The starting design is a 124-residue nanobody, numbered sequentially along its chain rather than by an antibody scheme. It is directed at a HicB family antitoxin from a type II toxin-antitoxin system of the Terrabacteria group, and the target sequence may be just one domain of that protein.

Target: MKDYHINVFWSDEDRCYIADIPDLKHCSARGETAESAVREVTVAKNLWIEAAREVGKPVPRPRYKPLIYQLGR

Starting design: QVQLQESGGGLVQAGGSLRLSCTVSGRISEKPLMGWFRQAAGKGREFVAAMVWSYGMTYHTDSVKGRFTISKDSAKNTMYLQMNSLKPEDTAVYYCAHTVIRKDRSPEQKFTNWGQGTQVTVSS

Nothing here is measured: the structures are computed, and every effect on binding reflects how a predictive model judges the interface.

The nanobody lies along a helical stretch of the target from E40 to V55. In CDR2, V52 touches target L47, and M57 lies against target C27, A44, L47 and W48. Binder Y55 hydrogen-bonds to target E40 while covering V43, A44 and L47, and binder Y59 hydrogen-bonds to the backbone of target W48 while resting on W48, A51, A52 and V55.

From CDR1, K31 meets target V43 and L47, and L33 meets A51 and E54. From CDR3, I101 covers target L47, E50 and A51, and F111 touches V55, as does framework F47. Framework H60 and D62 hold target K57 through a backbone hydrogen bond and a salt bridge respectively, while binder K65 sits near the like charge of target K25.

Each round is compared with the incumbent, the best design up to that point.

## Round 1: K31T and V52M

With K31T in CDR1 and V52M in CDR2, the nanobody is a poorer predicted binder. Both original side chains touch target L47, and the lysine also reaches V43. The variant has no reliable placement, so it is unclear whether the shorter threonine or the longer methionine is responsible.

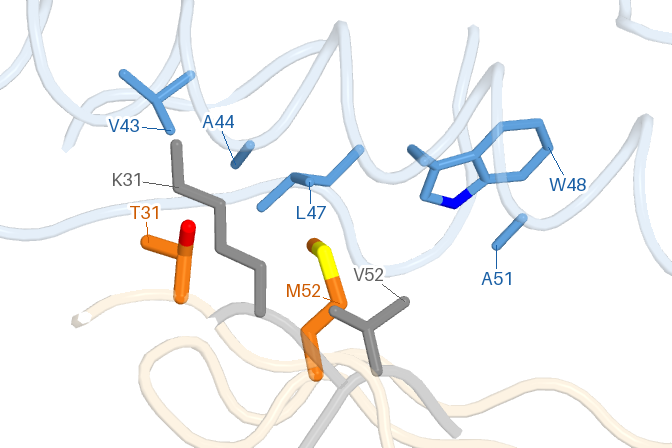
K31T and V52M near target V43, L47 and A51, with old side chains in gray, new ones in orange and target residues in blue. In every panel, a dashed line is a polar contact in that particular model; a bond that most other predictions lack is treated as absent in the text.

## Round 2: V52I and Y55F

The CDR2 pair V52I and Y55F comes out behind in the prediction, without a dependable binding mode. Phenylalanine keeps the ring that covers target V43, A44 and L47 but lacks the hydroxyl for bonding to E40. That loss is a plausible cause, although the substitutions are not separated.

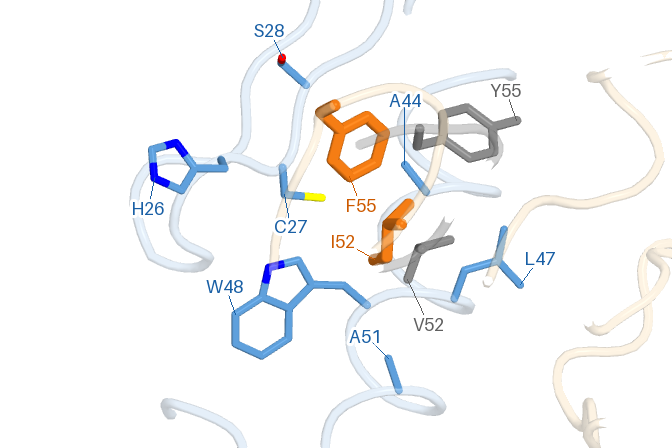
V52I and Y55F beside target A44, L47, W48 and A51.

## Round 3: M57I and I101L

M57I in CDR2 with I101L in CDR3 gives a better predicted binder, which becomes the incumbent. L101 covers target L47, E50 and A51 just as isoleucine did. Binder I57 keeps only target W48, giving up the methionine's contacts with C27, A44 and L47. The contacts do not explain the gain, though a less flexible side chain at 57 may settle more readily against the tryptophan.

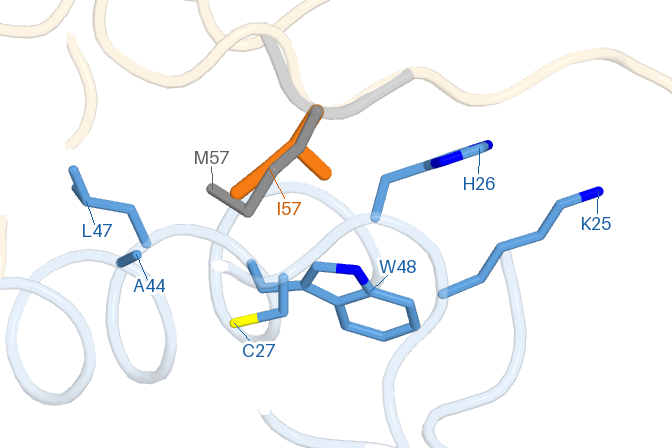
M57I among target C27, A44, L47 and W48.

## Round 4: K31R

K31R alone is predicted to be harmless, but offers no advantage and is not kept. Arginine touches target L47 as the lysine does, and binder F111 picks up a contact with target E54. Either long, basic side chain seems to serve against the leucine.

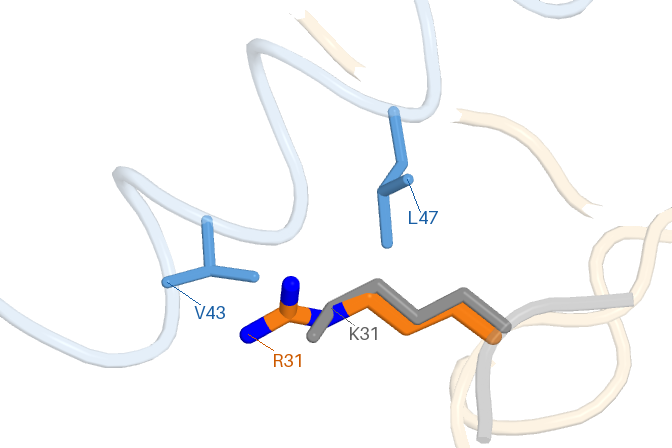
K31R next to target V43 and L47.

## Round 5: V52F and Y55N

Together, V52F and Y55N come out level in the prediction, and the incumbent stays. The nanobody, however, adopts a different pose. F52 spreads over target L47, E50, A51 and E54, where valine reached only L47, and N55 hydrogen-bonds to target E50 in place of the tyrosine's bond to E40 and its hydrophobic contacts. The tie therefore says little about how either residue suits the original arrangement.

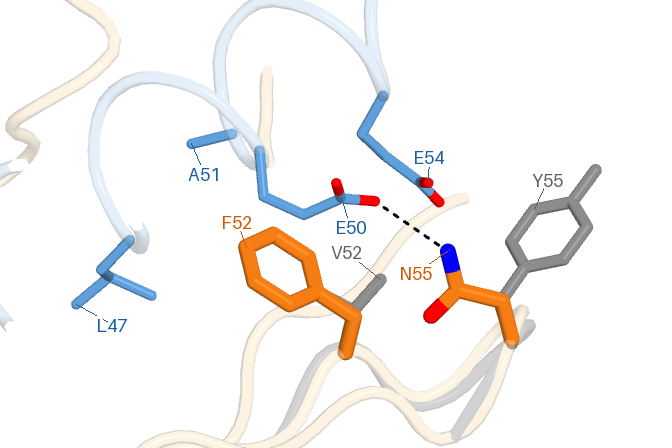
V52F and Y55N with target L47, E50, A51 and E54, the old binder laid onto the new pose.

## Round 6: Y59P and L101N

Y59P in CDR2 and L101N in CDR3 are predicted to be very harmful, and no trustworthy pose emerges. Proline cannot reproduce the tyrosine's bond to the backbone of target W48 or its reach across A51, A52, V55 and K57. Asparagine puts a polar amide where leucine covered target L47, E50 and A51. Either could account for the drop.

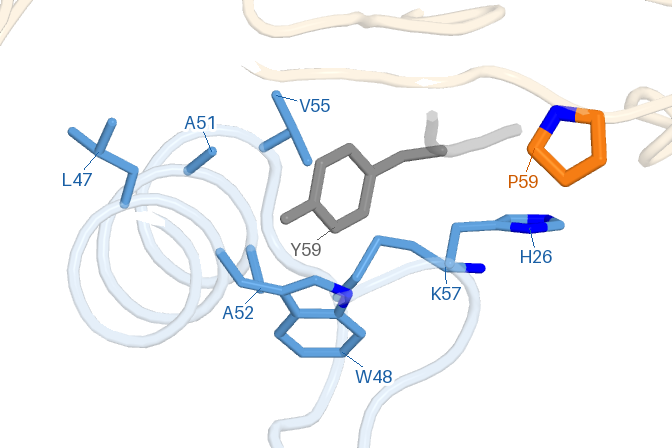
Y59P near target W48, A51, A52 and V55, the variant laid onto the earlier design's pose.

## Round 7: V52I and R105K

Combining V52I with R105K in CDR3 comes out ahead in the prediction, and both are carried forward. Isoleucine's extra carbon extends the contact from target L47 to A51, and K105 rests on target E50, which arginine only grazed. The credit cannot be divided, but isoleucine is evidently acceptable at 52, which points to Y55F as the likelier problem in round 2.

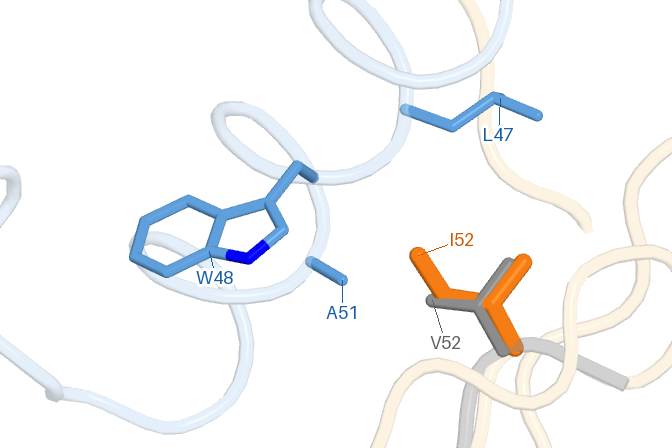
V52I against target L47, W48 and A51.

## Round 8: L33Y and I52L

The variant carrying L33Y in CDR1 and I52L is a much poorer predicted binder, with no convincing placement. In the incumbent, both positions touch target A51, with L33 also on E54 and I52 on L47. A bulky ring or a differently branched chain might disturb the close fit around this small alanine.

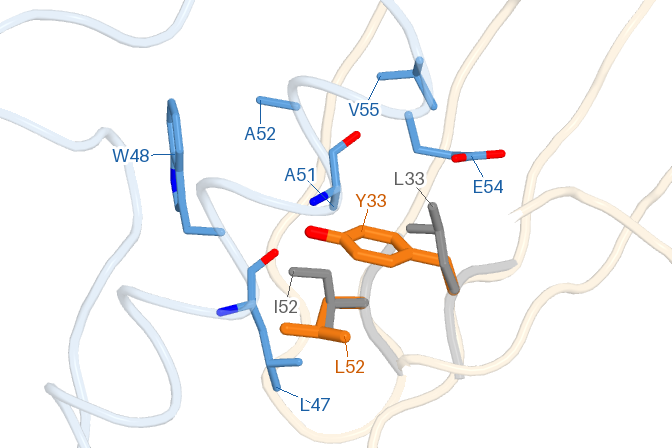
L33Y and I52L near target L47, A51 and E54, the variant laid onto the earlier design's pose.

## Round 9: E108G

E108G in CDR3 is predicted to be neutral and is not adopted. The glutamate has no lasting contact, and glycine only brushes target E54. Elsewhere, binder K31 meets target V43, P107 meets R53, and Q109 forms a backbone hydrogen bond with E54. These additions suggest a loop that can shift without changing predicted binding.

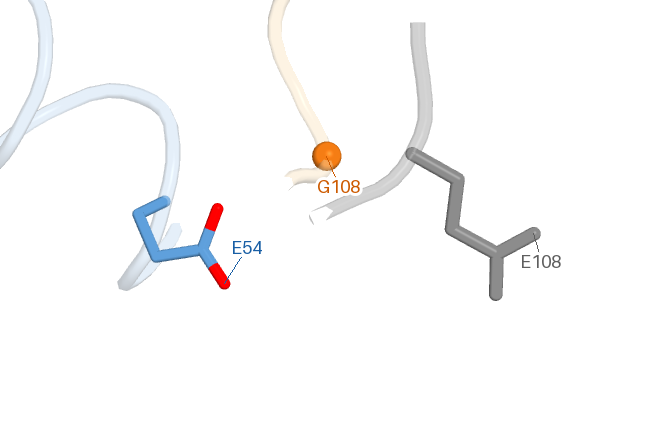
E108G near target E54.

## Round 10: I57D and Y59P

I57D and Y59P, both in CDR2, fall far behind in the prediction and leave the pose unresolved. Both original residues engage target W48. Aspartate offers a charge in place of a nonpolar surface, and proline again removes the tyrosine's ring and hydroxyl. Y59P has now featured in two large losses, though each time with a partner.

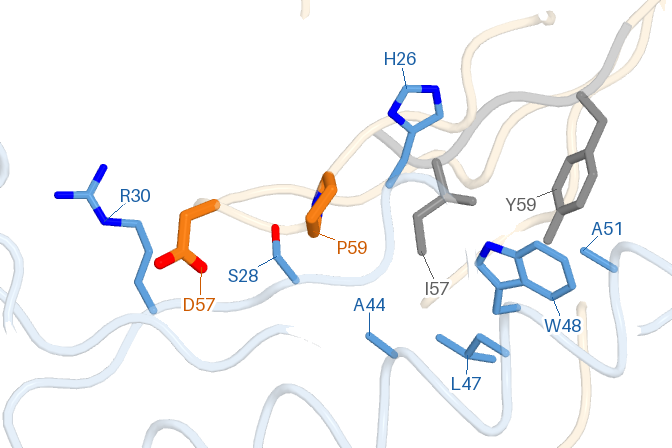
I57D and Y59P around target A44, W48 and A51, the variant laid onto the earlier design's pose.

## Round 11: F111M

The single CDR3 substitution F111M is predicted to be harmful. Methionine preserves the backbone hydrogen bond to target E54 but loses the ring's packing on E54 and V55. New contacts of binder K31 with target V43 and binder F47 with target K57 do not compensate. The broad, rigid ring appears to matter at this end of the helix.

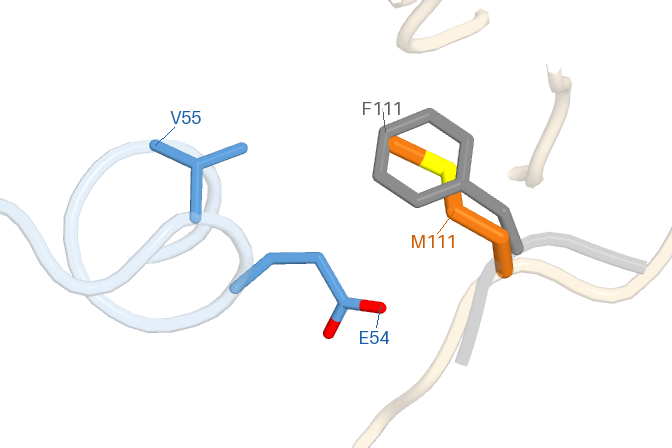
F111M beside target E54 and V55.

## Round 12: S54K

S54K in CDR2 is predicted to be helpful and joins the incumbent. Serine makes no stable contact, whereas the longer, positively charged lysine forms a salt bridge with target E40, the residue that neighbouring Y55 also engages. Since nothing else is substituted, this charge pairing is the likely source of the gain.

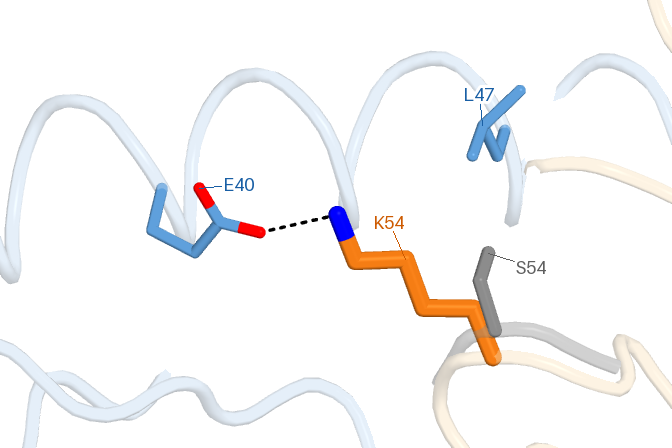
S54K with target E40 and L47.

## Round 13: L33K and I57Y

L33K with I57Y makes a far poorer predicted binder, for which no pose is secure. Although lysine might complement target E54, it replaces the leucine's nonpolar contact with A51. Tyrosine may also be too bulky for the place isoleucine occupies beside target W48. Which matters more is unknown.

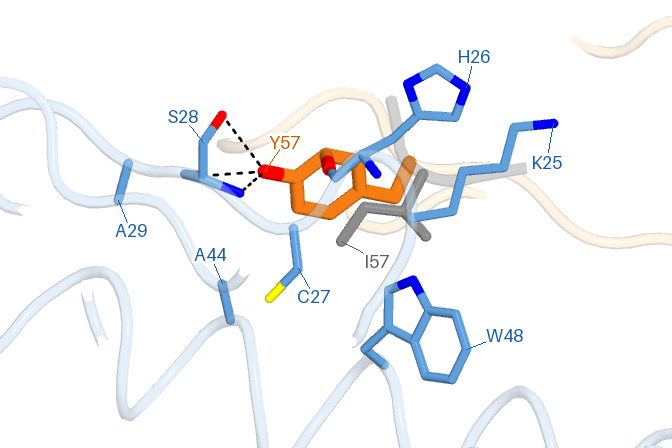
I57Y among target H26, C27, A44 and W48.

## Round 14: I57L and K110I

I57L together with K110I in CDR3 comes out far behind in the prediction, with no credible docking. Leucine alters the branching next to target W48. Binder K110 makes a backbone hydrogen bond with target E54, and isoleucine there removes a positive charge near that acid and may reshape the loop. The old contacts do not readily explain so large a loss.

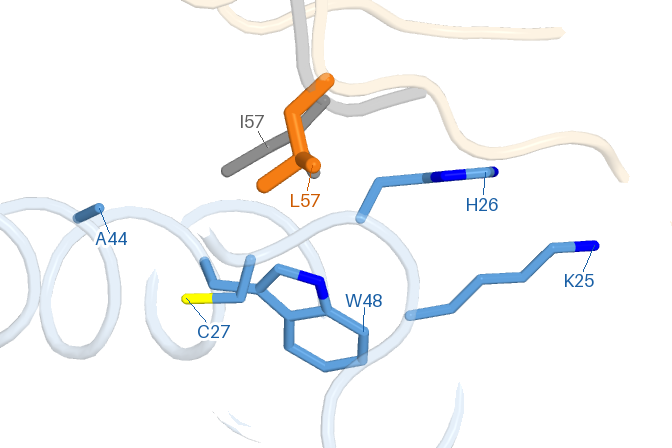
I57L near target C27, A44 and W48, the variant laid onto the earlier design's pose.

## Round 15: D104G and Q109L

The CDR3 substitutions D104G and Q109L yield a better predicted binder and a new incumbent. Position 104 has no persistent contact before or after. Glutamine 109 lay on target E54, but leucine settles on L47, E50 and A51, a patch that suits a nonpolar side chain, and binder K110 gains a salt bridge with E54.

In exchange, binder L101 leaves target L47 and E50, and binder K31 leaves L47. L109 thus seems to take over from L101, perhaps helped by the flexibility of G104.

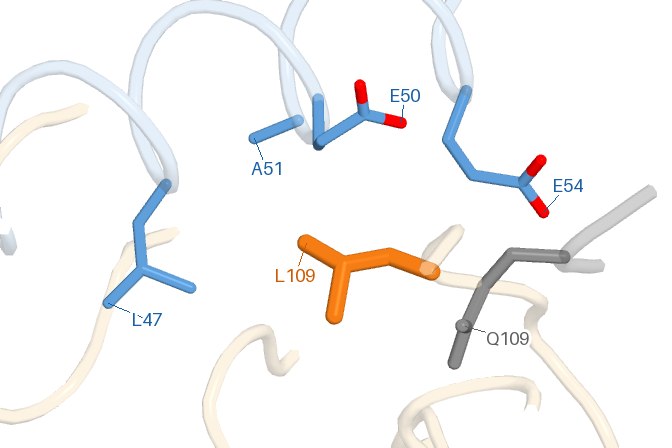
Q109L against target L47, E50, A51 and E54.

## Round 16: Y55R and Y59W

Changing both CDR2 tyrosines, through Y55R and Y59W, is predicted to be severely harmful, and the variant cannot be placed with confidence. Y55 bonds to both the side chain and the backbone of target E40, and arginine, despite its complementary charge, lacks a ring to cover V43, A44 and L47. Tryptophan is larger than Y59 and has no hydroxyl for the backbone of target W48. Either change may be enough.

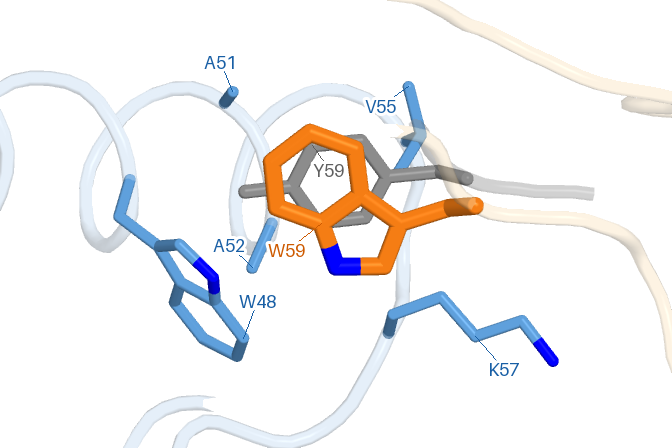
Y59W near target W48, A51, A52, V55 and K57.

## Round 17: K105R and E108G

K105R and E108G leave predicted binding about where it was, and neither is retained. Position 105 now has no regular contact as lysine or arginine, and 108 only skims target E50 as glutamate or glycine. Both appear peripheral in this arrangement of CDR3.

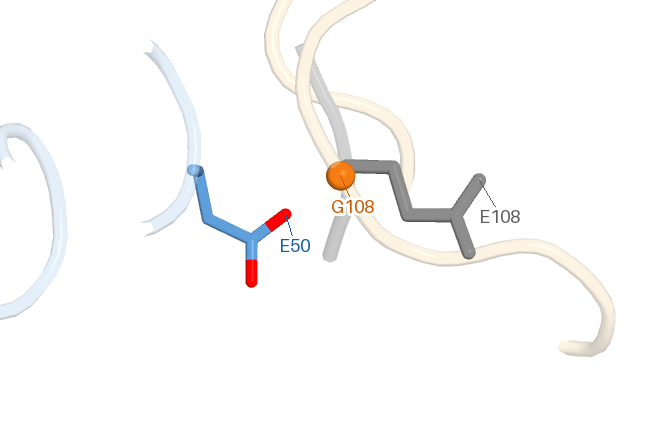
E108G close to target E50.

## Round 18: K31R and L109Q

K31R with the reversion L109Q comes out behind in the prediction. Glutamine abandons target L47, E50 and A51 and only grazes E54, and the salt bridge from binder K110 to E54 disappears. Binder L101 returns to the vacated patch and R31 gains a contact with L47, but these do not make up the difference. As K31R was neutral in round 4, losing the leucine is the probable cause.

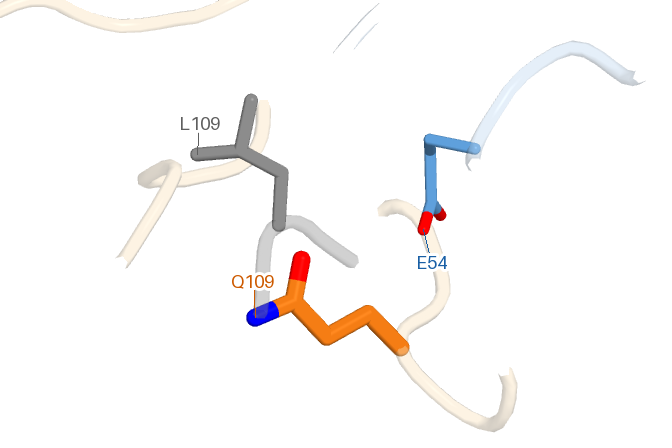
L109Q near target E54, the old binder laid onto the new pose.

## Round 19: K31R and E108G

Pairing K31R with E108G is predicted to be harmless, without displacing the incumbent. Neither residue at 31 holds a contact, and 108 still only skims target E50. That K31R is tolerated with L109 in place strengthens the case against L109Q in the previous round.

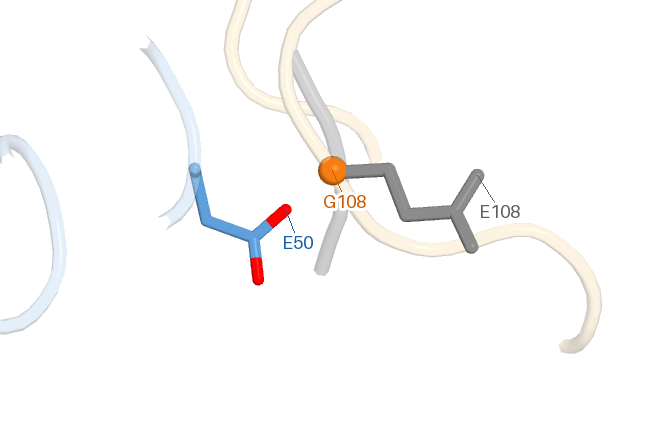
E108G alongside target E50.

## The resulting design

The best design overall is the one from round 15, carrying V52I, S54K, M57I, I101L, D104G, R105K and Q109L. It is a far better predicted binder than the starting design, although its modelled interface is only moderately confident.

Final design: QVQLQESGGGLVQAGGSLRLSCTVSGRISEKPLMGWFRQAAGKGREFVAAMIWKYGITYHTDSVKGRFTISKDSAKNTMYLQMNSLKPEDTAVYYCAHTVLRKGKSPELKFTNWGQGTQVTVSS

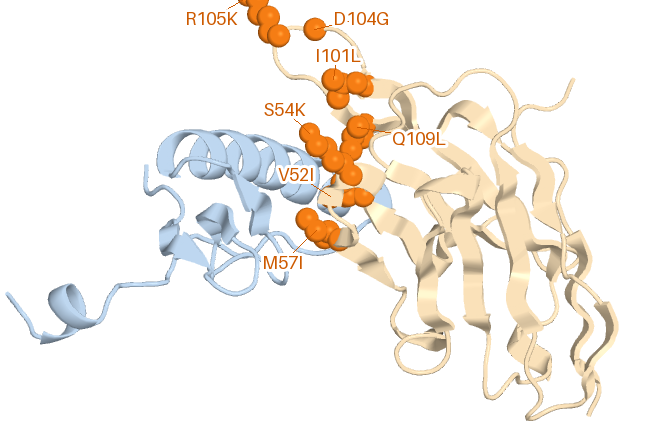
The whole final complex, with the target in pale blue, the binder in pale orange and side chains that differ from the start as orange spheres.

## What the target asks of a binder

The predictions favor nonpolar cover for the helical face formed by target L47, W48, A51 and V55. On the binder, that means aliphatic residues at L33, I52, I57 and L109, and an aromatic ring at F111, supported by framework F47. Tyrosines at 55 and 59 combine packing with hydrogen bonds to target E40 and the W48 backbone.

Around this core, the predictions favor complementary charges: binder K54 for target E40, binder K110 for target E54, and binder D62 for target K57. Binder position 31 accepts lysine or arginine, as does 105, and 108 accepts glutamate or glycine.

The clearest changes to avoid are methionine at 111 and glutamine in place of L109. Paired substitutions also argue, less directly, against proline or tryptophan at 59, tyrosine or lysine at 33, and moving away from I57 or K110. Replacing Y55 is tolerated in the prediction only alongside V52F and in a different pose, so the tyrosine remains the favored choice for this arrangement.